# Designing a nanobody against a Halovibrio DUF2007 domain-containing protein

Target sequence: MTQVVSATYNSTMQAVNAYDELISMDFPREKVFFDKDANVVKVIVPDPGQREAQEMLNRHEPVDVQITPYEE

Starting nanobody, numbered sequentially along the chain: QVQLVESGGGLAKPGGSLRLSCVATGTDFKIILGGWYRQAPGKDRELVAEILIRGHTMYADSVKGRFTISRDDAKNAVYLQMSDLKSEDTAVYYCNILALFLGSPDGEVESYWGQGTRVTVSS

In silico complex, binder last:
Amino acid sequence: MTQVVSATYNSTMQAVNAYDELISMDFPREKVFFDKDANVVKVIVPDPGQREAQEMLNRHEPVDVQITPYEE
Amino acid sequence: QVQLVESGGGLAKPGGSLRLSCVATGTDFKIILGGWYRQAPGKDRELVAEILIRGHTMYADSVKGRFTISRDDAKNAVYLQMSDLKSEDTAVYYCNILALFLGSPDGEVESYWGQGTRVTVSS
Repeated sequence: MTQVVSATYNSTMQAVNAYDELISMDFPREKVFFDKDANVVKVIVPDPGQREAQEMLNRHEPVDVQITPYEE
Repeated sequence: QVQLVESGGGLAKPGGSLRLSCVATGTDFKIILGGWYRQAPGKDRELVAEILIRGHTMYADSVKGRFTISRDDAKNAVYLQMSDLKSEDTAVYYCNILALFLGSPDGEVESYWGQGTRVTVSS
């Protein structure tokens, strides 16, 4: 199962740091997106990558994290 | 305040190369994320490439292996080397940066866009 893990941050700097960490790490993932205007970072991950994605996003103290099924 | 000057667009033949430049001018800032987006007529704007302050890069699948993004912090510039150009690369290319202002009380980050530079790939 492929899922979208989406994190919203209070500041653009927090969001940028989360985005930078995600793209610097090698783990099972399909795509990473950064919405600069909304301070949202999204990652599309298969099940093996989901926990690592959540841990990385949470390190940067998001105000909200949502996990939804990815519908191709 | 930051201002962006884009250059390097123009006409190319298939298989050719162009180098886009985006120079940011202003006082007491760093580029924490630089990138290039493109928009073809009738289509949504899409990300082409991004480069972050530590040098990590992201590319659209359609340009991987053909385009290279780079940065020169001494010049506050972001570059896109485009090689093996194809007709589907025809678009207006926009530079985008996130600038961190060093003199700002809270480390203010602002987004800036260039006016766009046209790239046309045709035989």

All structures and binding outcomes here are computed predictions, not measurements.

## 1. L98Y

The L98Y variant is predicted to associate less readily than the starting design, our template. In CDR3, L98 rests against target F34 and K36. With tyrosine, the binder cannot be placed reliably, so crowding by the larger ring is only a guess.

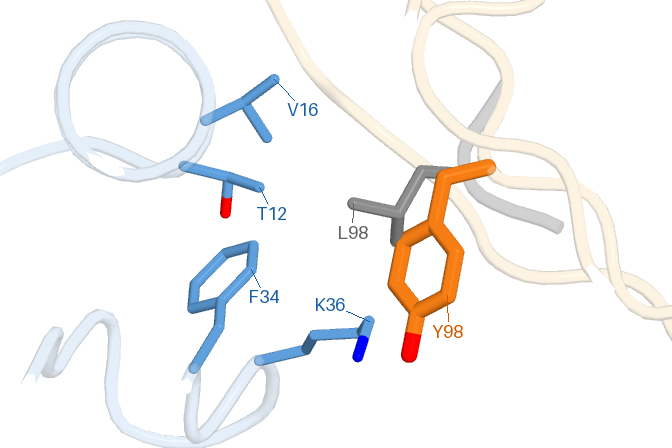
L98Y near target T12, V16, F34 and K36, with the old side chain gray, the new orange and target residues blue. These views use one predicted model apiece and draw its polar contacts as dashes; the description keeps to bonds found in a majority of the models.

## 2. V109P

For V109P, the computed verdict is stabilizing for binding, and this design becomes the template. The CDR3 valine touches target T12, while proline also reaches M13. Next door, binder E108 gains contact with target S11 and hydrogen bonds to T12, including its backbone. Proline restricts backbone motion and may hold the loop in a suitable shape.

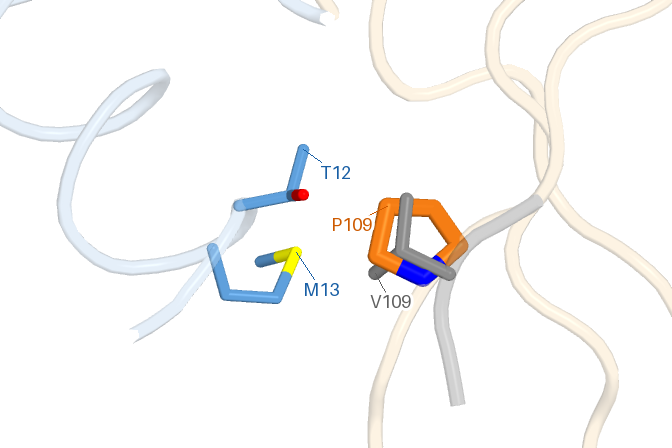
V109P beside target T12 and M13.

## 3. P109I/S111L

With the template as baseline, P109I/S111L lowers predicted affinity. In CDR3, isoleucine still touches target T12 and M13, and L111 leans on target K36, which serine only grazes. However, binder N96 loses its hydrogen bond to that lysine, and binder I32 and L52 lose some packing. Neither mutation can be blamed individually.

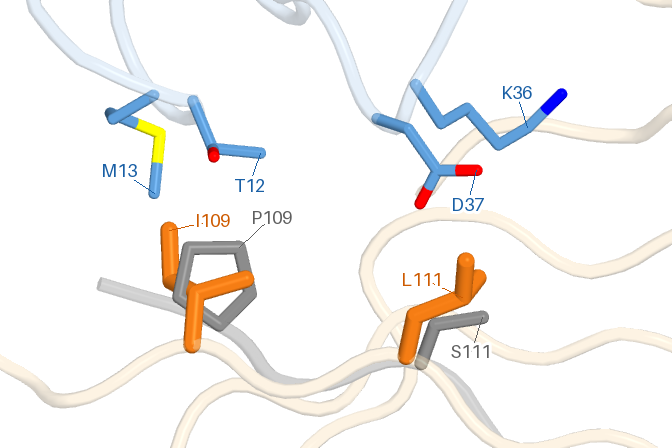
P109I/S111L with target T12, M13, K36 and D37.

## 4. M58L

It would seem that M58L leaves predicted affinity about where it was. The CDR2 methionine touches target I23, and leucine adds Y19 on the same helix. Other packing appears too, while binder I32 loses target M13. Either hydrophobic side chain apparently serves, and the template stays.

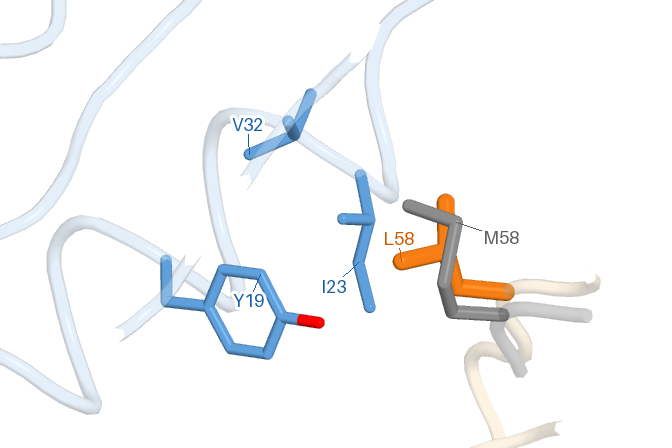
M58L among target Y19, I23 and V32.

## 5. I32V

The I32V variant is expected to associate about as readily as the template and is not kept. In CDR1, isoleucine meets target M13 and V16, whereas the shorter valine finds no lasting partner. Those hydrophobic contacts may contribute little.

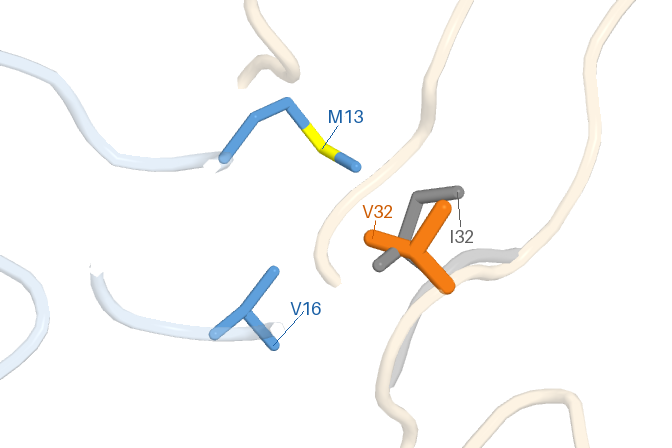
I32V beside target M13 and V16.

## 6. N96R

N96R is predicted to be strongly destabilizing for binding. The CDR3 asparagine hydrogen-bonds to target K36, and with arginine no dependable bound arrangement emerges. A long, positive side chain beside a lysine plausibly brings both crowding and repulsion.

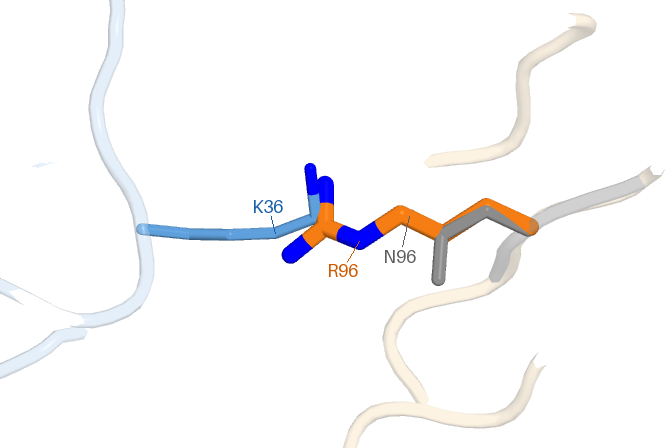
N96R laid onto the earlier design's pose, near target K36.

## 7. L33P

Relative to the template, L33P sharply lowers modelled affinity. This CDR1 leucine lies against the target's aromatic Y19 and F34. The proline variant's placement is uncertain, but proline lacks leucine's reach and a backbone NH, so it may both sacrifice packing and distort the loop.

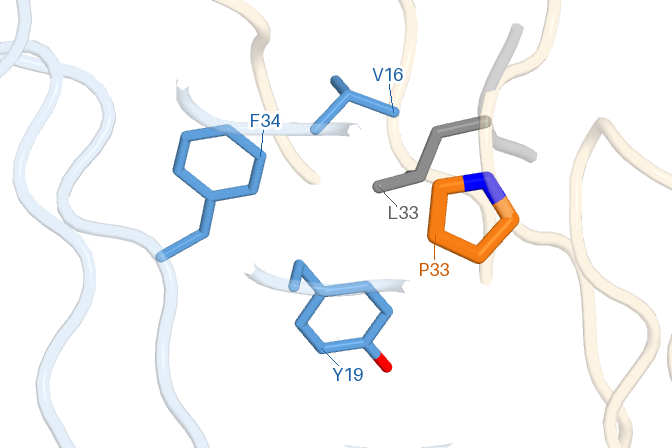
L33P with target V16, Y19 and F34.

## 8. R54T/M58L

R54T/M58L appears to leave predicted affinity higher, and both CDR2 mutations enter the template. Binder R54 forms a salt bridge with target D20; threonine instead sits against that aspartate and hydrogen-bonds to it. Binder L58 and E50 gain packing with target Y19, while binder N96 loses its hydrogen bond to target K36.

Since M58L alone is neutral, the gain probably depends on R54T, by itself or together with the leucine. A compact hydrogen-bond donor may suit target D20 better than a long, flexible charge.

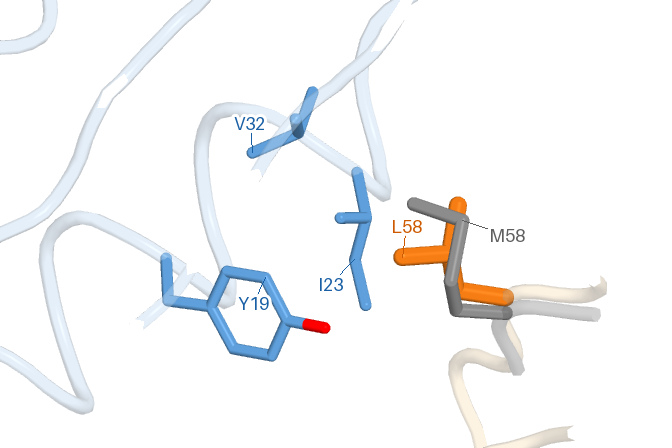
M58L with target Y19, I23 and V32.

## 9. E110L

The E110L variant is modelled to associate about as readily as the template, which stays. Neither glutamate nor leucine holds a contact with the target from this CDR3 position, which may explain why losing the charge matters little.

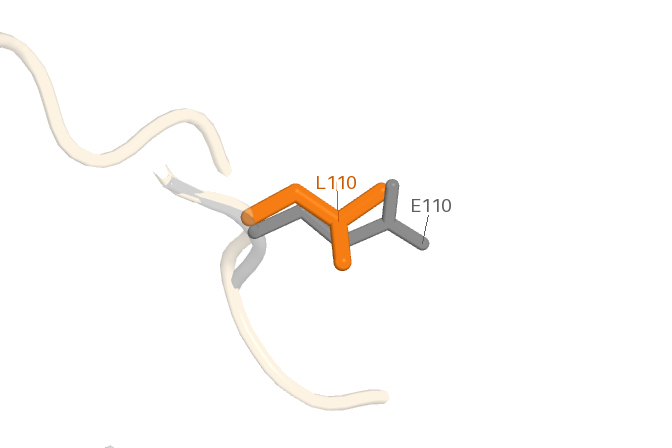
E110L, with no target residue close enough to draw.

## 10. L58V/L98I

The computed verdict on L58V/L98I is strongly destabilizing for binding. Binder V58 keeps target I23 but loses Y19, and binder L52 and H56 also lose packing against that helix. Binder I98 retains target F34 and K36 and adds T12. A loosened CDR2 is one plausible cause, though the two mutations are not separated.

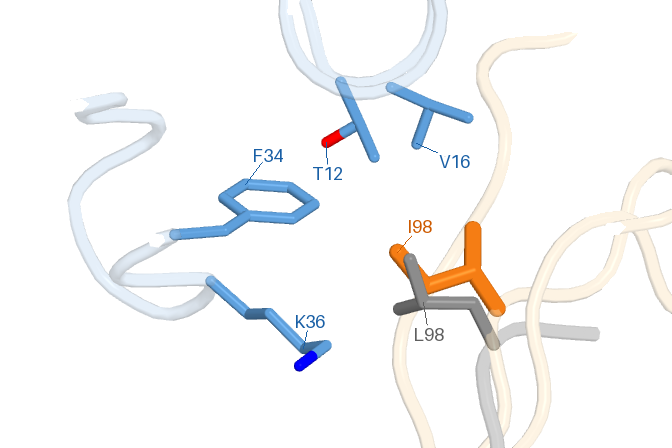
L98I among target T12, V16, F34 and K36.

## 11. T54H

Against the template, T54H lowers predicted affinity. Histidine still hydrogen-bonds to target D20 but lacks threonine's packing there. Meanwhile, binder L98 shifts from target F34 and K36 to T12 and V16. Close fit at position 54 seems to matter alongside the hydrogen bond.

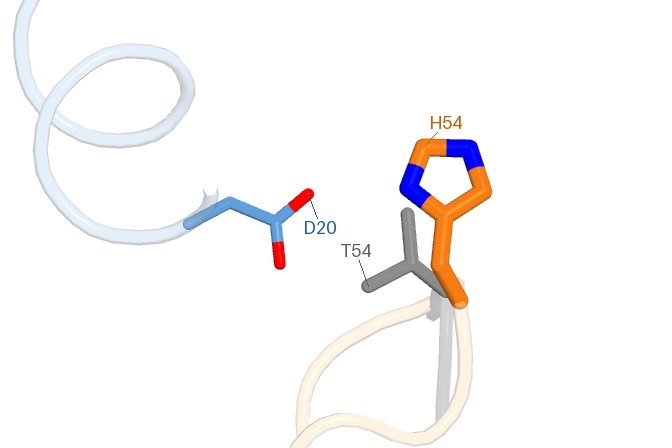
T54H beside target D20.

## 12. L52I/L98K

It would seem that L52I/L98K leaves predicted affinity far lower. In the template, CDR2 residue L52 spans target Y19, D20 and I23, and binder L98 meets target F34 and K36. The variant has no trustworthy placement. Lysine facing lysine could be repulsive, but the isoleucine's share is unknown.

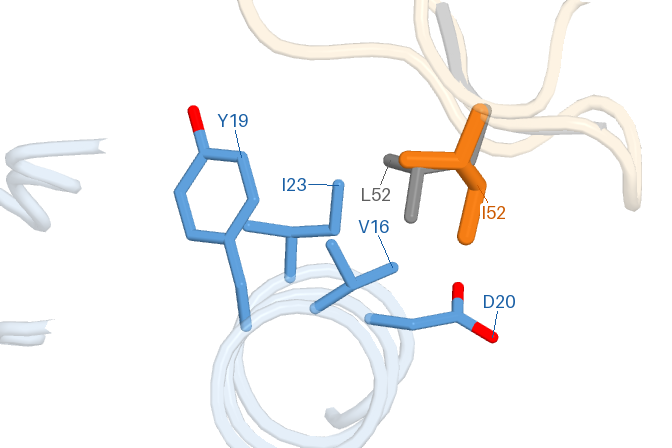
L52I laid onto the earlier design's pose, near target V16, Y19, D20 and I23.

## 13. I32V/L58R

The I32V/L58R variant is predicted to associate far less readily than the template. Binder V32 keeps contact with target M13. Arginine trades packing against target Y19 and I23 for hydrogen bonds to Y19 and the backbone of target V32, while binder L33, L52 and L98 lose contacts with target aromatics. As I32V is neutral in design 5, suspicion falls on putting a charge into a hydrophobic patch.

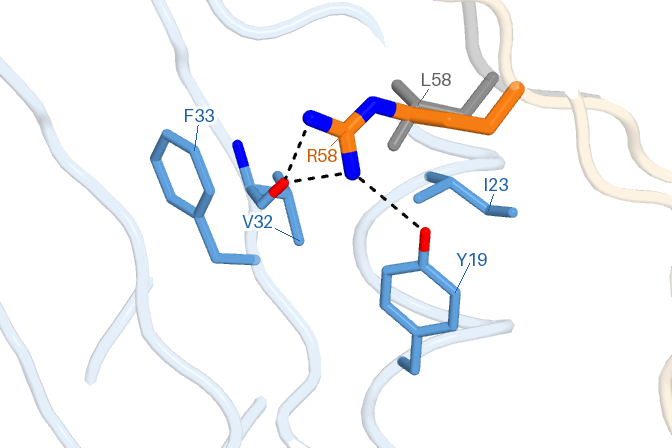
L58R with target Y19, I23, V32 and F33.

## 14. L52V

L52V is computed to be stabilizing for binding and joins the template. Leucine touches target Y19, D20 and I23, but valine touches only D20. Elsewhere, binder E108 gains a hydrogen bond to the backbone of target M13. The local contacts do not explain the gain; perhaps a smaller side chain lets the binder settle better.

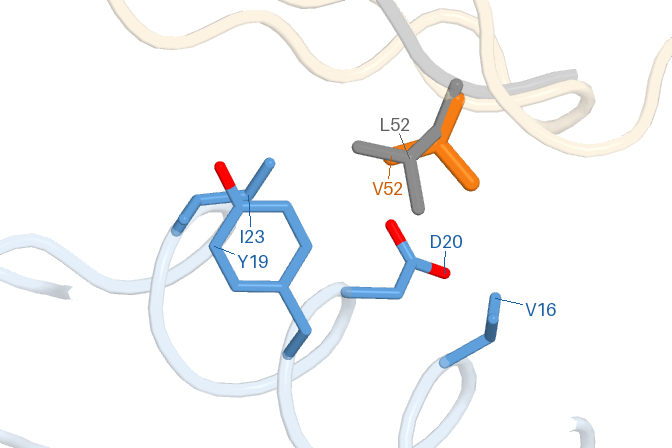
L52V among target V16, Y19, D20 and I23.

## 15. E110L

On the updated template, E110L keeps predicted affinity near baseline and is not adopted. Again, neither side chain engages the target consistently, although its CDR3 neighbors E108 and P109 do.

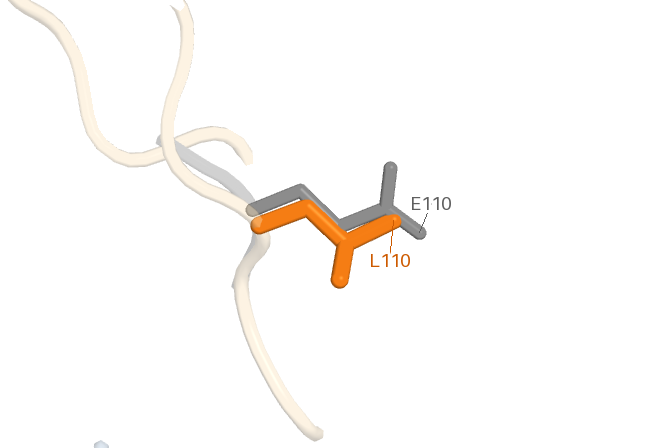
E110L, with no target residue within drawing range.

## 16. I32V

I32V seems to leave modelled affinity about unchanged, so isoleucine stays. Valine, shorter by a carbon, retains target M13 and gives up V16. This CDR1 position again appears to tolerate trimming.

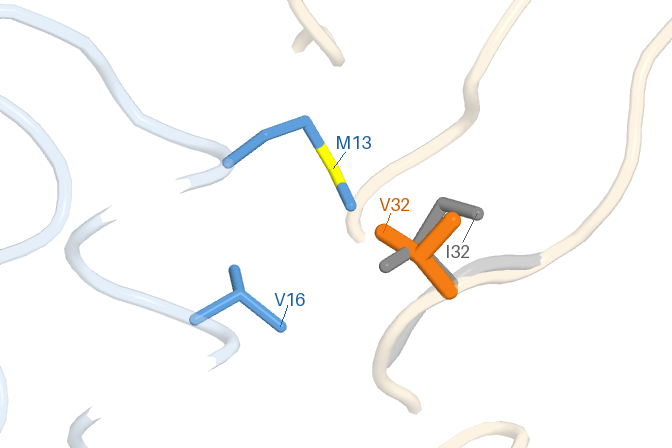
I32V near target M13 and V16.

## 17. T54K/L98V

The T54K/L98V variant is expected to associate far less readily than the template. Lysine replaces threonine's hydrogen bond and packing at target D20 with a salt bridge. Binder V98 keeps target K36 but loses F34. Binder N96 regains its hydrogen bond to target K36, while binder E108 loses its bond to target M13. Either mutation, or both, could be responsible.

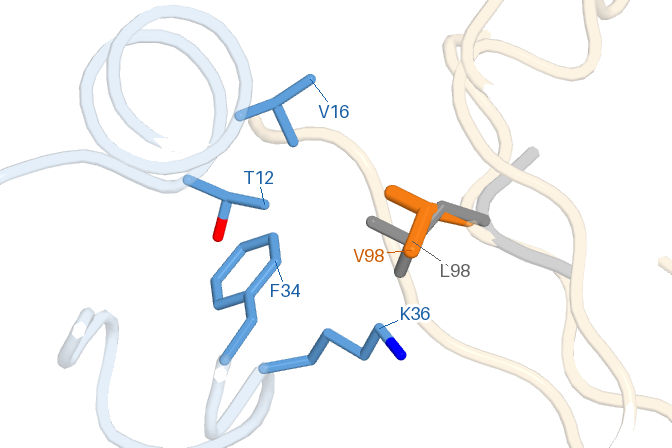
L98V with target T12, V16, F34 and K36.

## What this target wants

The best design carries L52V/R54T/M58L/V109P. It is predicted to bind far better than the start, with a confidently modelled interface.

Final sequence: QVQLVESGGGLAKPGGSLRLSCVATGTDFKIILGGWYRQAPGKDRELVAEIVITGHTLYADSVKGRFTISRDDAKNAVYLQMSDLKSEDTAVYYCNILALFLGSPDGEPESYWGQGTRVTVSS

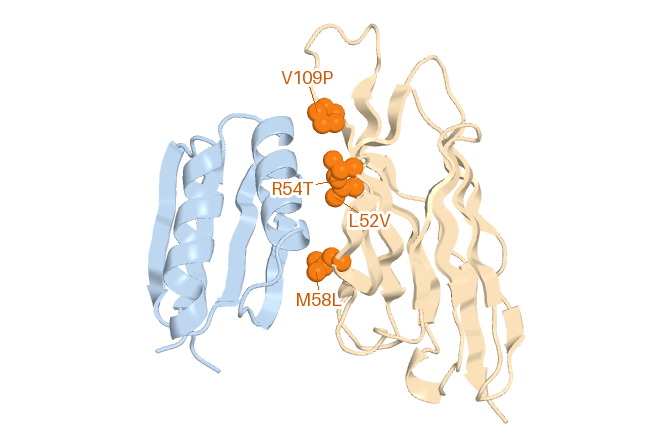
The final complex, target pale blue and binder pale orange, with side chains that differ from the start as orange spheres.

The predictions favor aliphatic side chains over the target's Y19, I23 and F34: leucine at binder positions 33, 58 and 98, with methionine comparable at 58 in an earlier template. Target K36 receives a salt bridge from framework E50 and a hydrogen bond from framework Y37, although neither is tested by mutation.

Around target D20, they favor compact residues, valine at binder position 52 and hydrogen-bonding threonine at 54, beside the unchanged H56. Near target T12 and M13, they favor binder P109, with E108 bonding to the target backbone. Binder position 32 tolerates valine, and 110 tolerates leucine.

The predictions argue against proline at binder position 33, histidine at 54, arginine at 96 and tyrosine at 98. Paired mutations also cast doubt, less directly, on positive charges at 54, 58 or 98, on beta-branched residues at 58 or 98, and on replacing P109. Overall, they favor a close fit over added salt bridges or hydrogen bonds that come at the cost of packing.